# Mutating a minibinder against Type-5 uracil-DNA glycosylase

The target is Type-5 uracil-DNA glycosylase: MVVAQATGAASLTALDARVADCFACPRLVAWRTDIAVTRRASFRDQEYWGRPVPGFGPADAEIAILGLAPAAHGGNRTGRIFTGDRSGDVLFAALHRAGLANQPTSVAADDGLALRHTRVFSAVRCAPPDNKPLPEERDTCAPWFRRELELVRPTLRVVVALGAFAWAAWWPAMIAAYGVRPPVPRPKFGHGAQVSVPGAPVLLGCFHVSQQNTFTGRLTPPMLDDVFGRAKALAGLA

The starting minibinder is: NKEKIRKVVKKINKVEDKKEDIQKKLFAEFQKIKKKLKKSGNGDEELKKELEKMLAKIDKFEEKTEEIIEKLSKEHAKLIQ

Predicted complex (target, then binder):
């Protein structure tokens, strides 16, 4: 069971290994596997990961970058969250400019990329059809998300939610991992929105790094730099 | 049943490929209009309206594509039951 497997993980290394072997959501198992077997034409010569995608970054991170779920041909292909698609290219370049990554590029799980002060993970660990996990799949996956938060809790100060769905996914996880209640009514997502709840990390909203947002200029490199600069300041790093 | 599953996944991948190609063209046109507006000092009301129409077109294309992918994803879900 996911609860027992997650709770039994005493470290992020153990958690990551256990997450990677999860098959609790039949629809997601089928989807991530079928994508990995079929492959996109541009990636037909590559071996896909096709498994749940663990978090990435140090166990003593002060900042978490929270996404909703891995991309079918990004993290589901490469085995590292946000790695292998244009959203990841934008994200990791910005992390590098902020001094939170050792290099600006992210192309493969073994490309030498290392994060400082920052861990990246998603609320749901399997790539879903249409980038949309079902509510019951979010609930089933929640023990993995909760356990990761518990393991980084001693150092974690700030969570940057990438997009409205990641923002919405934060609240149940905060309740579970920190035992505190969200504000009522729940704060609306917005780029740069900041919510402090005593006893929990500060939540900071950021537009998703999607191609649509970055190409239209809804999300720009200076806007990302501002968010990560604020995250560093809130975490006591600047 | 396995062959039908593979065909649906390939169709989804092709829809996503086509989406990316069309989005690239739409984004390029959006950037052209944005560049013209900047050259005008950001005061040209006709260019502002054209930019807003282009954003609406980009958003509508995304919504239409999502509907197609959602329908195909439901077909995939039926095949794996």
């Amino acid at each position: 069971m996911v609860v027992a497997q997650a709770t039994g993980a005493a470290s992020l290394t153990a958690l990551d290994a256990r997450v990677a072997d999860c098959f609790a959501c039949p629809r997601l198992v089928a989807w991530r596997t079928d994508i990995a077997v079929t492959r996109r034409a541009s990636f037909r010569d590559q071996e896909y990961w096709g498994r749940p995608v663990p978090g990435f970054g140090p166990a003593d991170a002060e900042i978490a970058i929270l996404g909703l779920a891995p991309a079918a041909h990004g993290g589901n292909r490469t085995g590292r969250i946000f790695t292998g698609d244009r959203s990841g290219d934008v994200l990791f370049a910005a992390l590098h400019r902020a001094g939170l990554a050792n290099q600006p590029t992210s192309v493969a799980a073994d490309d030498g990329l290392a994060l400082r002060h920052t861990r990246v993970f998603s609320a749901v660990r399997c790539a879903p059809p249409d980038n949309k996990p079902l509510p019951e799949e979010r609930d089933t996956c929640a023990p993995w998300f909760r356990r990761e938060l518990e393991l980084v809790r001693p150092t974690l100060r700030v969570v940057v939610a990438l997009g409205a769905f990641a923002w919405a996914a934060w609240w149940p996880a905060m309740i579970a991992a920190y035992g505190v209640r969200p504000p009522v009514p729940r704060p609306k997502f917005g780029h740069g929105a900041q919510v402090s709840v005593p006893g929990a990390p500060v939540l900071l909203g950021c537009f998703h790094v999607s191609q649509q947002n970055t190409f239209t200029g809804r999300l720009t490199p200076p806007m990302l730099d501002d968010v990560f600069g604020r995250a560093k300041a809130l975490a006591g790093l600047a | 049943n396995k062959e039908k599953i593979r065909k649906v996944v390939k169709k989804i991948n092709k829809v996503e490929d086509k989406k990316e190609d069309i989005q690239k063209k739409l984004f390029a046109e959006f950037q052209k209009i944005k560049k013209k507006l900047k050259k005008s000092g950001n005061g040209d009301e006709e260019l502002k309206k054209e930019l807003e129409k282009m954003l609406a077109k980009i958003d509508k294309f995304e919504e239409k594509t999502e509907e197609i992918i959602e329908k195909l994803s439901k077909e995939h879900a039926k095949l794996i039951q």

All structures and outcomes below come from a structural model, so they are plausible predictions that no experiment has verified.

## Phe30Leu/Leu55Tyr

What happens if one binder side chain beside target Thr216 shrinks while another grows? With Phe30Leu/Leu55Tyr, predicted affinity is lower than for the parent, here the starting design.

Both positions still rest against Thr216, and binder Tyr55 and Lys34 gain hydrogen bonds to its backbone. The contacts do not explain the loss, and neither mutation is kept.

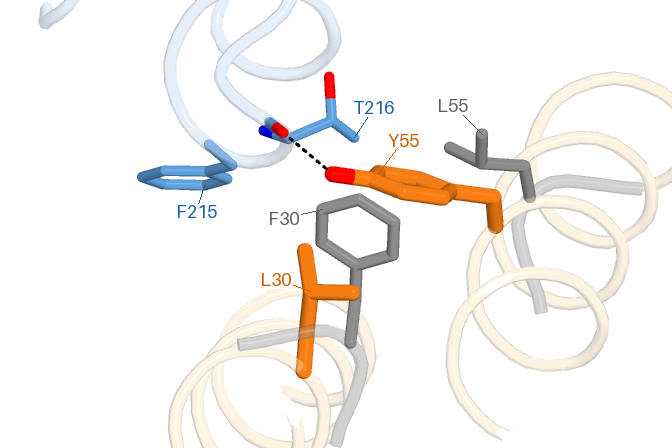
Phe30Leu/Leu55Tyr beside target Phe215 and Thr216, with old side chains in gray, new ones in orange and target residues in blue. Only one of the repeated predictions is pictured each time, with dashes for its possible hydrogen bonds; only those that persist from model to model count as bonds in the text.

## Phe27Leu

How does leucine compare with phenylalanine at position 27 of the binder's first helix? Phe27Leu underperforms in silico.

Phe27 lies against target Gln211, Gln212, Phe215 and Thr216, whereas leucine reaches only Phe215. Binder Gln31 also loses its hydrogen bond to the Phe215 backbone. Binder Gln23 and Ile58 pick up contacts nearby, but these apparently cannot replace the broad ring.

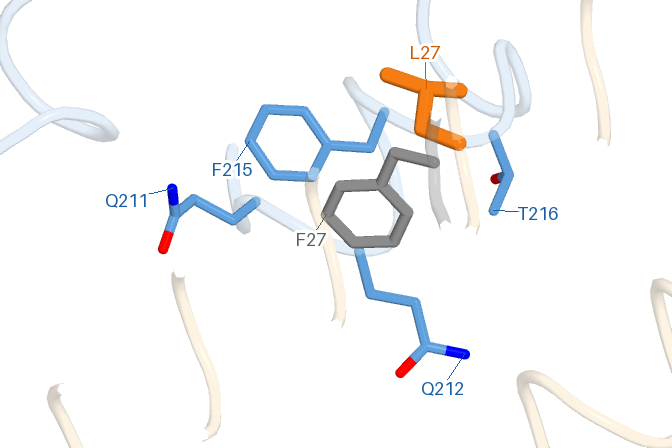
Phe27Leu with target Gln211, Gln212, Phe215 and Thr216.

## Glu62Lys/Glu66Phe

What if two glutamates on the binder's second helix become lysine and phenylalanine? Glu62Lys/Glu66Phe is predicted to be deleterious.

Before and after, position 62 only grazes target Gln212, and position 66 only grazes target Asp130. The charge changes considerably without creating any firm interaction, and the cause of the decline is unclear.

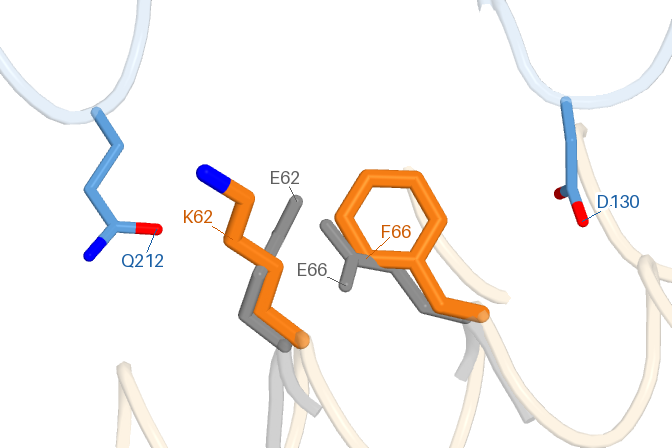
Glu62Lys/Glu66Phe with target Asp130 and Gln212.

## Phe27Trp/Asp59Glu

Suppose an aromatic and an acidic residue each grow: what follows? The Phe27Trp/Asp59Glu variant is expected to be a far weaker binder.

In the parent, Phe27 covers the target patch around Phe215, and Asp59 hydrogen-bonds to target Gln212. The variant cannot be placed reliably on the target. The larger side chains may overfill a close fit, though neither can be blamed alone.

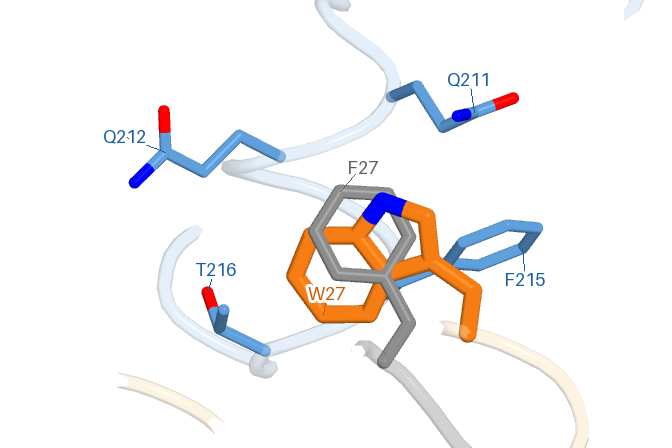
Phe27Trp with target Gln211, Gln212, Phe215 and Thr216.

## Ile80Phe

What does an aromatic ring do near the binder's C-terminus? Ile80Phe lowers predicted affinity.

Isoleucine touches target Ala30, and phenylalanine extends to Pro26 and Arg27 as well. Other contacts shift: target Asp34 gains a salt bridge with binder Arg6 but loses its contact with binder Ile5 and its hydrogen bond with binder His76. Accommodating the ring may cost more than its extra surface returns.

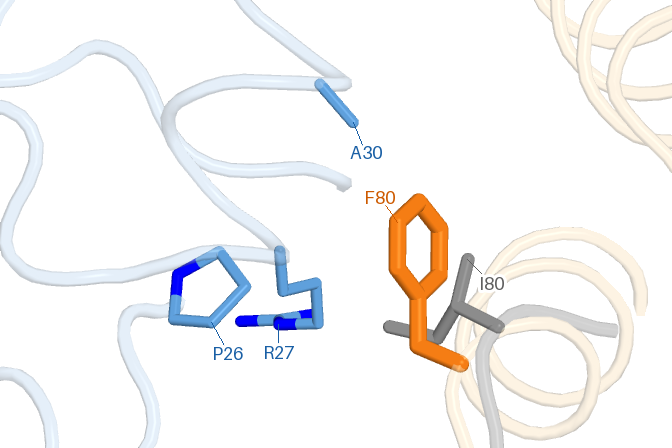
Ile80Phe with target Pro26, Arg27 and Ala30, the parent overlaid on the variant's pose.

## Phe30Leu/Glu62Ile

How does leucine at binder position 30 fare alongside isoleucine at 62? Phe30Leu/Glu62Ile underperforms the parent in silico.

Ile62 settles against target Gln212, but Leu30 only skims Thr216, where Phe30 sat firmly. Binder Phe27 and Ile69 lose touch with target Gln212 and Asp130, respectively, while binder Lys34 and Ile80 gain contacts. Both Leu30 variants fall behind, which suggests a preference for the ring, although neither isolates it.

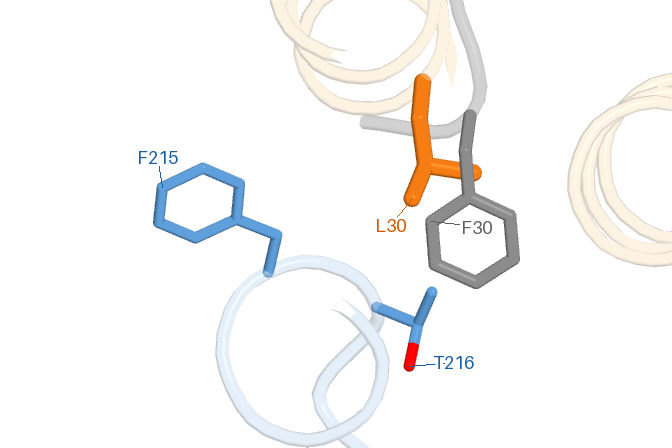
Phe30Leu with target Phe215 and Thr216.

## Asn13Ser

What comes of a shorter polar side chain at binder position 13? Asn13Ser is expected to give a weaker binder, so the starting design remains the parent.

Asn13 hydrogen-bonds to target His73 and the backbone of target Arg39. With serine, the model finds no dependable arrangement of the complex. Serine is perhaps too small to reach these loop residues.

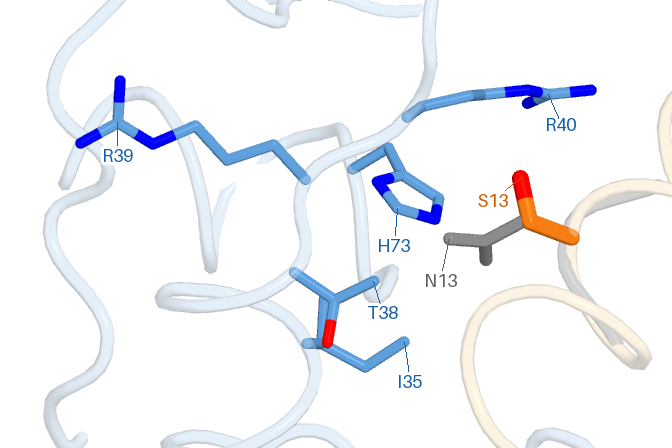
Asn13Ser overlaid on the parent's pose, with target Ile35, Thr38, Arg39, Arg40 and His73.

## Glu70Ser

And what does serine do in place of binder Glu70? Glu70Ser is predicted to be beneficial, and this variant becomes the parent.

Glu70 holds a negative charge close to target Asp130, which is also negative. The short, neutral serine makes only glancing contact there. The gain therefore probably comes from relieving repulsion, which can help without any new bond.

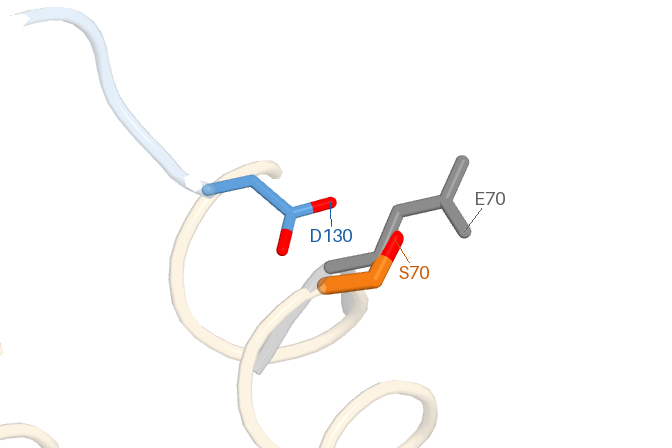
Glu70Ser beside target Asp130.

## His76Tyr

What changes when binder His76 becomes tyrosine? Predicted affinity is higher, and His76Tyr joins Glu70Ser in the parent.

Histidine lies against target Ala30 and Trp31 and hydrogen-bonds to Asp34. Tyrosine also bonds to Asp34, adds hydrogen bonds to the Ala30 and Trp31 backbone, and presses against target Trp31, Asp34 and Pro129. A larger ring tipped with a hydroxyl seems to suit this partly aromatic, partly polar surface, even though binder Ile5, Phe27 and Ile58 give up some contact.

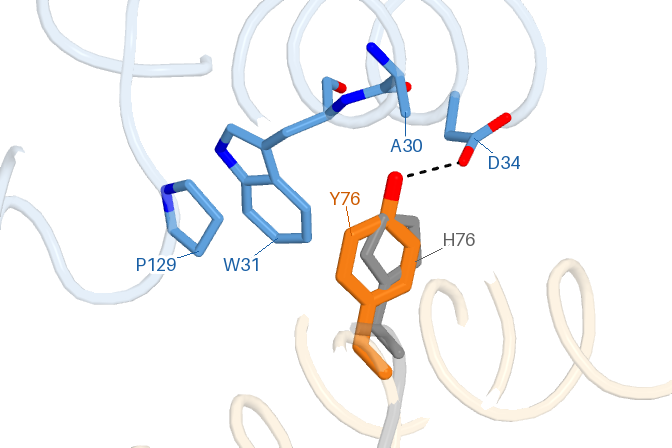
His76Tyr with target Ala30, Trp31, Asp34 and Pro129.

## Glu16Leu/Asp17Arg

What if neighboring acids on the binder's first helix become leucine and arginine? With Glu16Leu/Asp17Arg, predicted affinity is far lower.

In the parent, Glu16 makes a backbone hydrogen bond with target Arg40, and Asp17 forms a salt bridge with it. The variant's position on the target is uncertain. Putting a positive charge where Arg40 had a negative partner is a likely cause, but Leu16 may contribute.

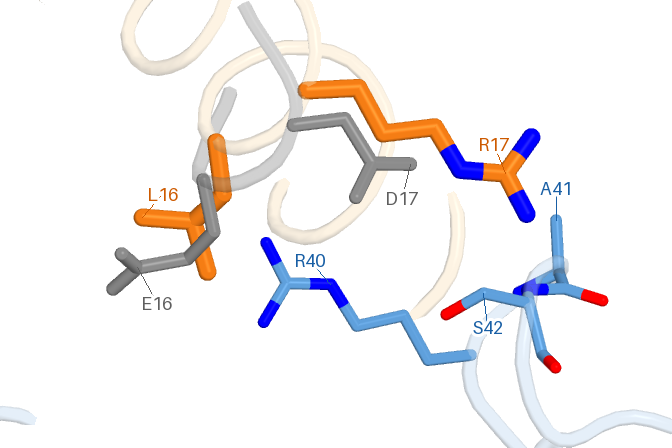
Glu16Leu/Asp17Arg overlaid on the parent's pose, with target Arg40, Ala41 and Ser42.

## Gln23Arg/Asp59Ser

How does the binder respond to a longer side chain at 23 and a shorter one at 59? Gln23Arg/Asp59Ser is predicted to be deleterious.

Gln23 hardly reaches the target, whereas Arg23 hydrogen-bonds to target Gln211 and leans on Phe215. However, Ser59 gives up aspartate's hydrogen bond to target Gln212, and binder Val9 loses contact with target Ile35. Both replacements of Asp59 accompany a decline, so its length and charge may matter, though each comes with another mutation.

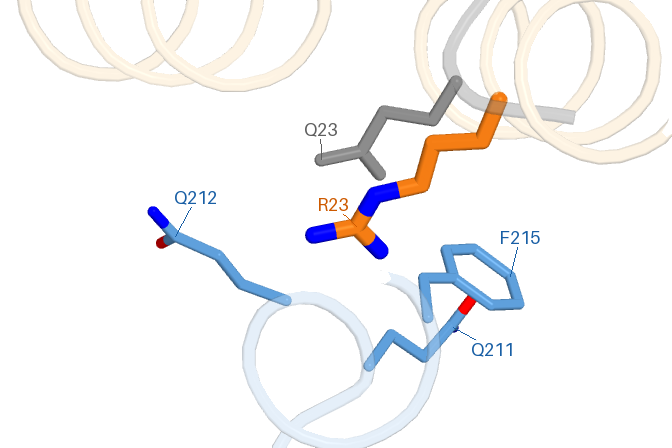
Gln23Arg with target Gln211, Gln212 and Phe215.

## Lys34Arg

Does it matter which positive residue occupies binder position 34? Lys34Arg is predicted to be neutral and is not carried forward.

The parent's lysine has no lasting contact with the target, and arginine merely brushes target Thr216 and Gly217. Little change is reasonable when the charge is conserved at the rim of an interface.

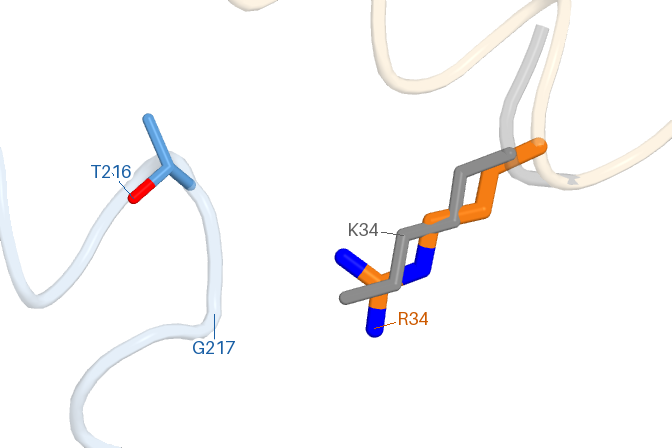
Lys34Arg with target Thr216 and Gly217.

## Asn13Phe/Ala77Val

What happens with a larger hydrophobic residue on each binder helix? Asn13Phe/Ala77Val outperforms the parent in silico, and both mutations are kept.

Phe13 trades asparagine's hydrogen bonds for broad contact with target Ile35, Thr38, Arg39, Arg40 and His73. Val77 meets target Arg27, where alanine had no stable partner. Binder Glu16 now hydrogen-bonds to target His73, and binder Ser70 and Ser73 engage target Asp130, although binder Val9 loses some packing.

Taken with Asn13Ser, this suggests that filling the space at position 13 matters more than staying polar. Still, the share due to Val77 is unknown.

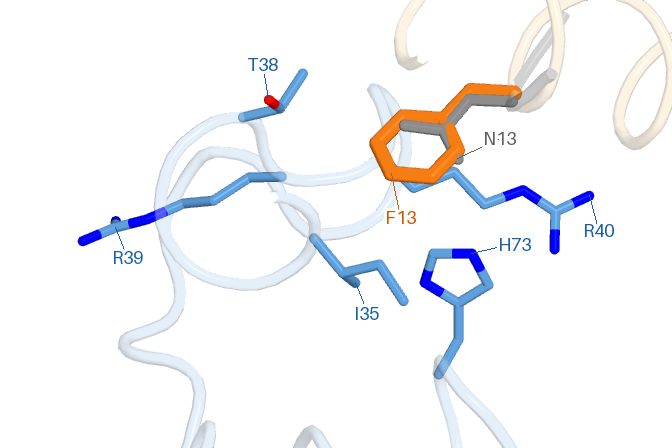
Asn13Phe with target Ile35, Thr38, Arg39, Arg40 and His73.

## Lys10Gln

What is the effect of removing the charge at binder position 10? Lys10Gln leaves predicted affinity about the same, and the parent keeps lysine.

Lys10 rests against target Thr38, while glutamine makes only faint contact. Neither that packing nor the charge appears to contribute much.

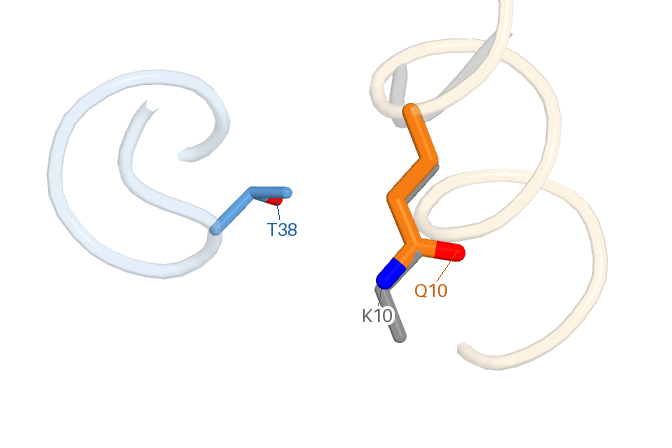
Lys10Gln beside target Thr38.

## Val9Thr/Glu20Asp

What about a hydroxyl at binder position 9 and a shorter acid at 20? Val9Thr/Glu20Asp roughly matches the parent in silico and is not adopted.

Thr9, branched like valine, retains the contact with target Thr38 and adds Trp31. Asp20 preserves the salt bridge to target Arg40. Conserving shape at one site and charge at the other probably explains the similar result.

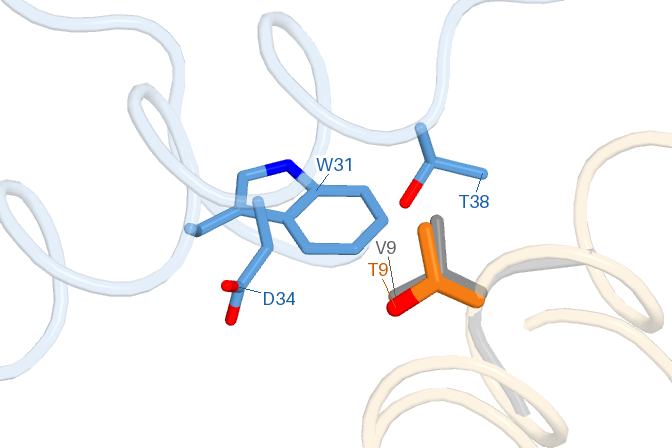
Val9Thr with target Trp31, Asp34 and Thr38.

## Glu70Ser/His76Tyr/Asn13Phe/Ala77Val

The best design carries these four mutations and is expected to be a far stronger binder than the starting design: NKEKIRKVVKKIFKVEDKKEDIQKKLFAEFQKIKKKLKKSGNGDEELKKELEKMLAKIDKFEEKTEEIISKLSKEYVKLIQ

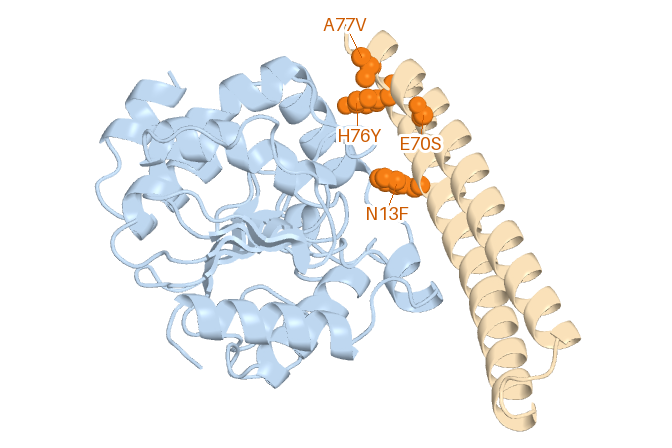
The whole final complex, with the target in pale blue, the binder in pale orange and the mutated side chains as orange spheres.

So what does this target want from a binder? Around target Arg40 and His73, the predictions favor acidic residues at binder positions 17 and 20, next to a side chain at 13 large enough to reach the loops. Phenylalanine does best there, tested together with Val77. Against target Ala30, Trp31 and Asp34, they favor tyrosine at binder position 76 for both packing and hydrogen bonding. Opposite target Asp130, they favor a small, uncharged residue at 70.

At the target patch from Gln211 to Thr216, the original binder residues remain preferred: Phe27 most clearly, and Phe30 and Asp59 on the evidence of paired mutations. Binder positions 9, 10, 20 and 34 tolerate the mild changes tried.

The predictions argue against shrinking binder residues 13 or 27, placing a bulky ring at 80, or setting like charges beside target Asp130 and, probably, Arg40. They also caution against judging a mutation by its new contacts alone, without asking what it displaces.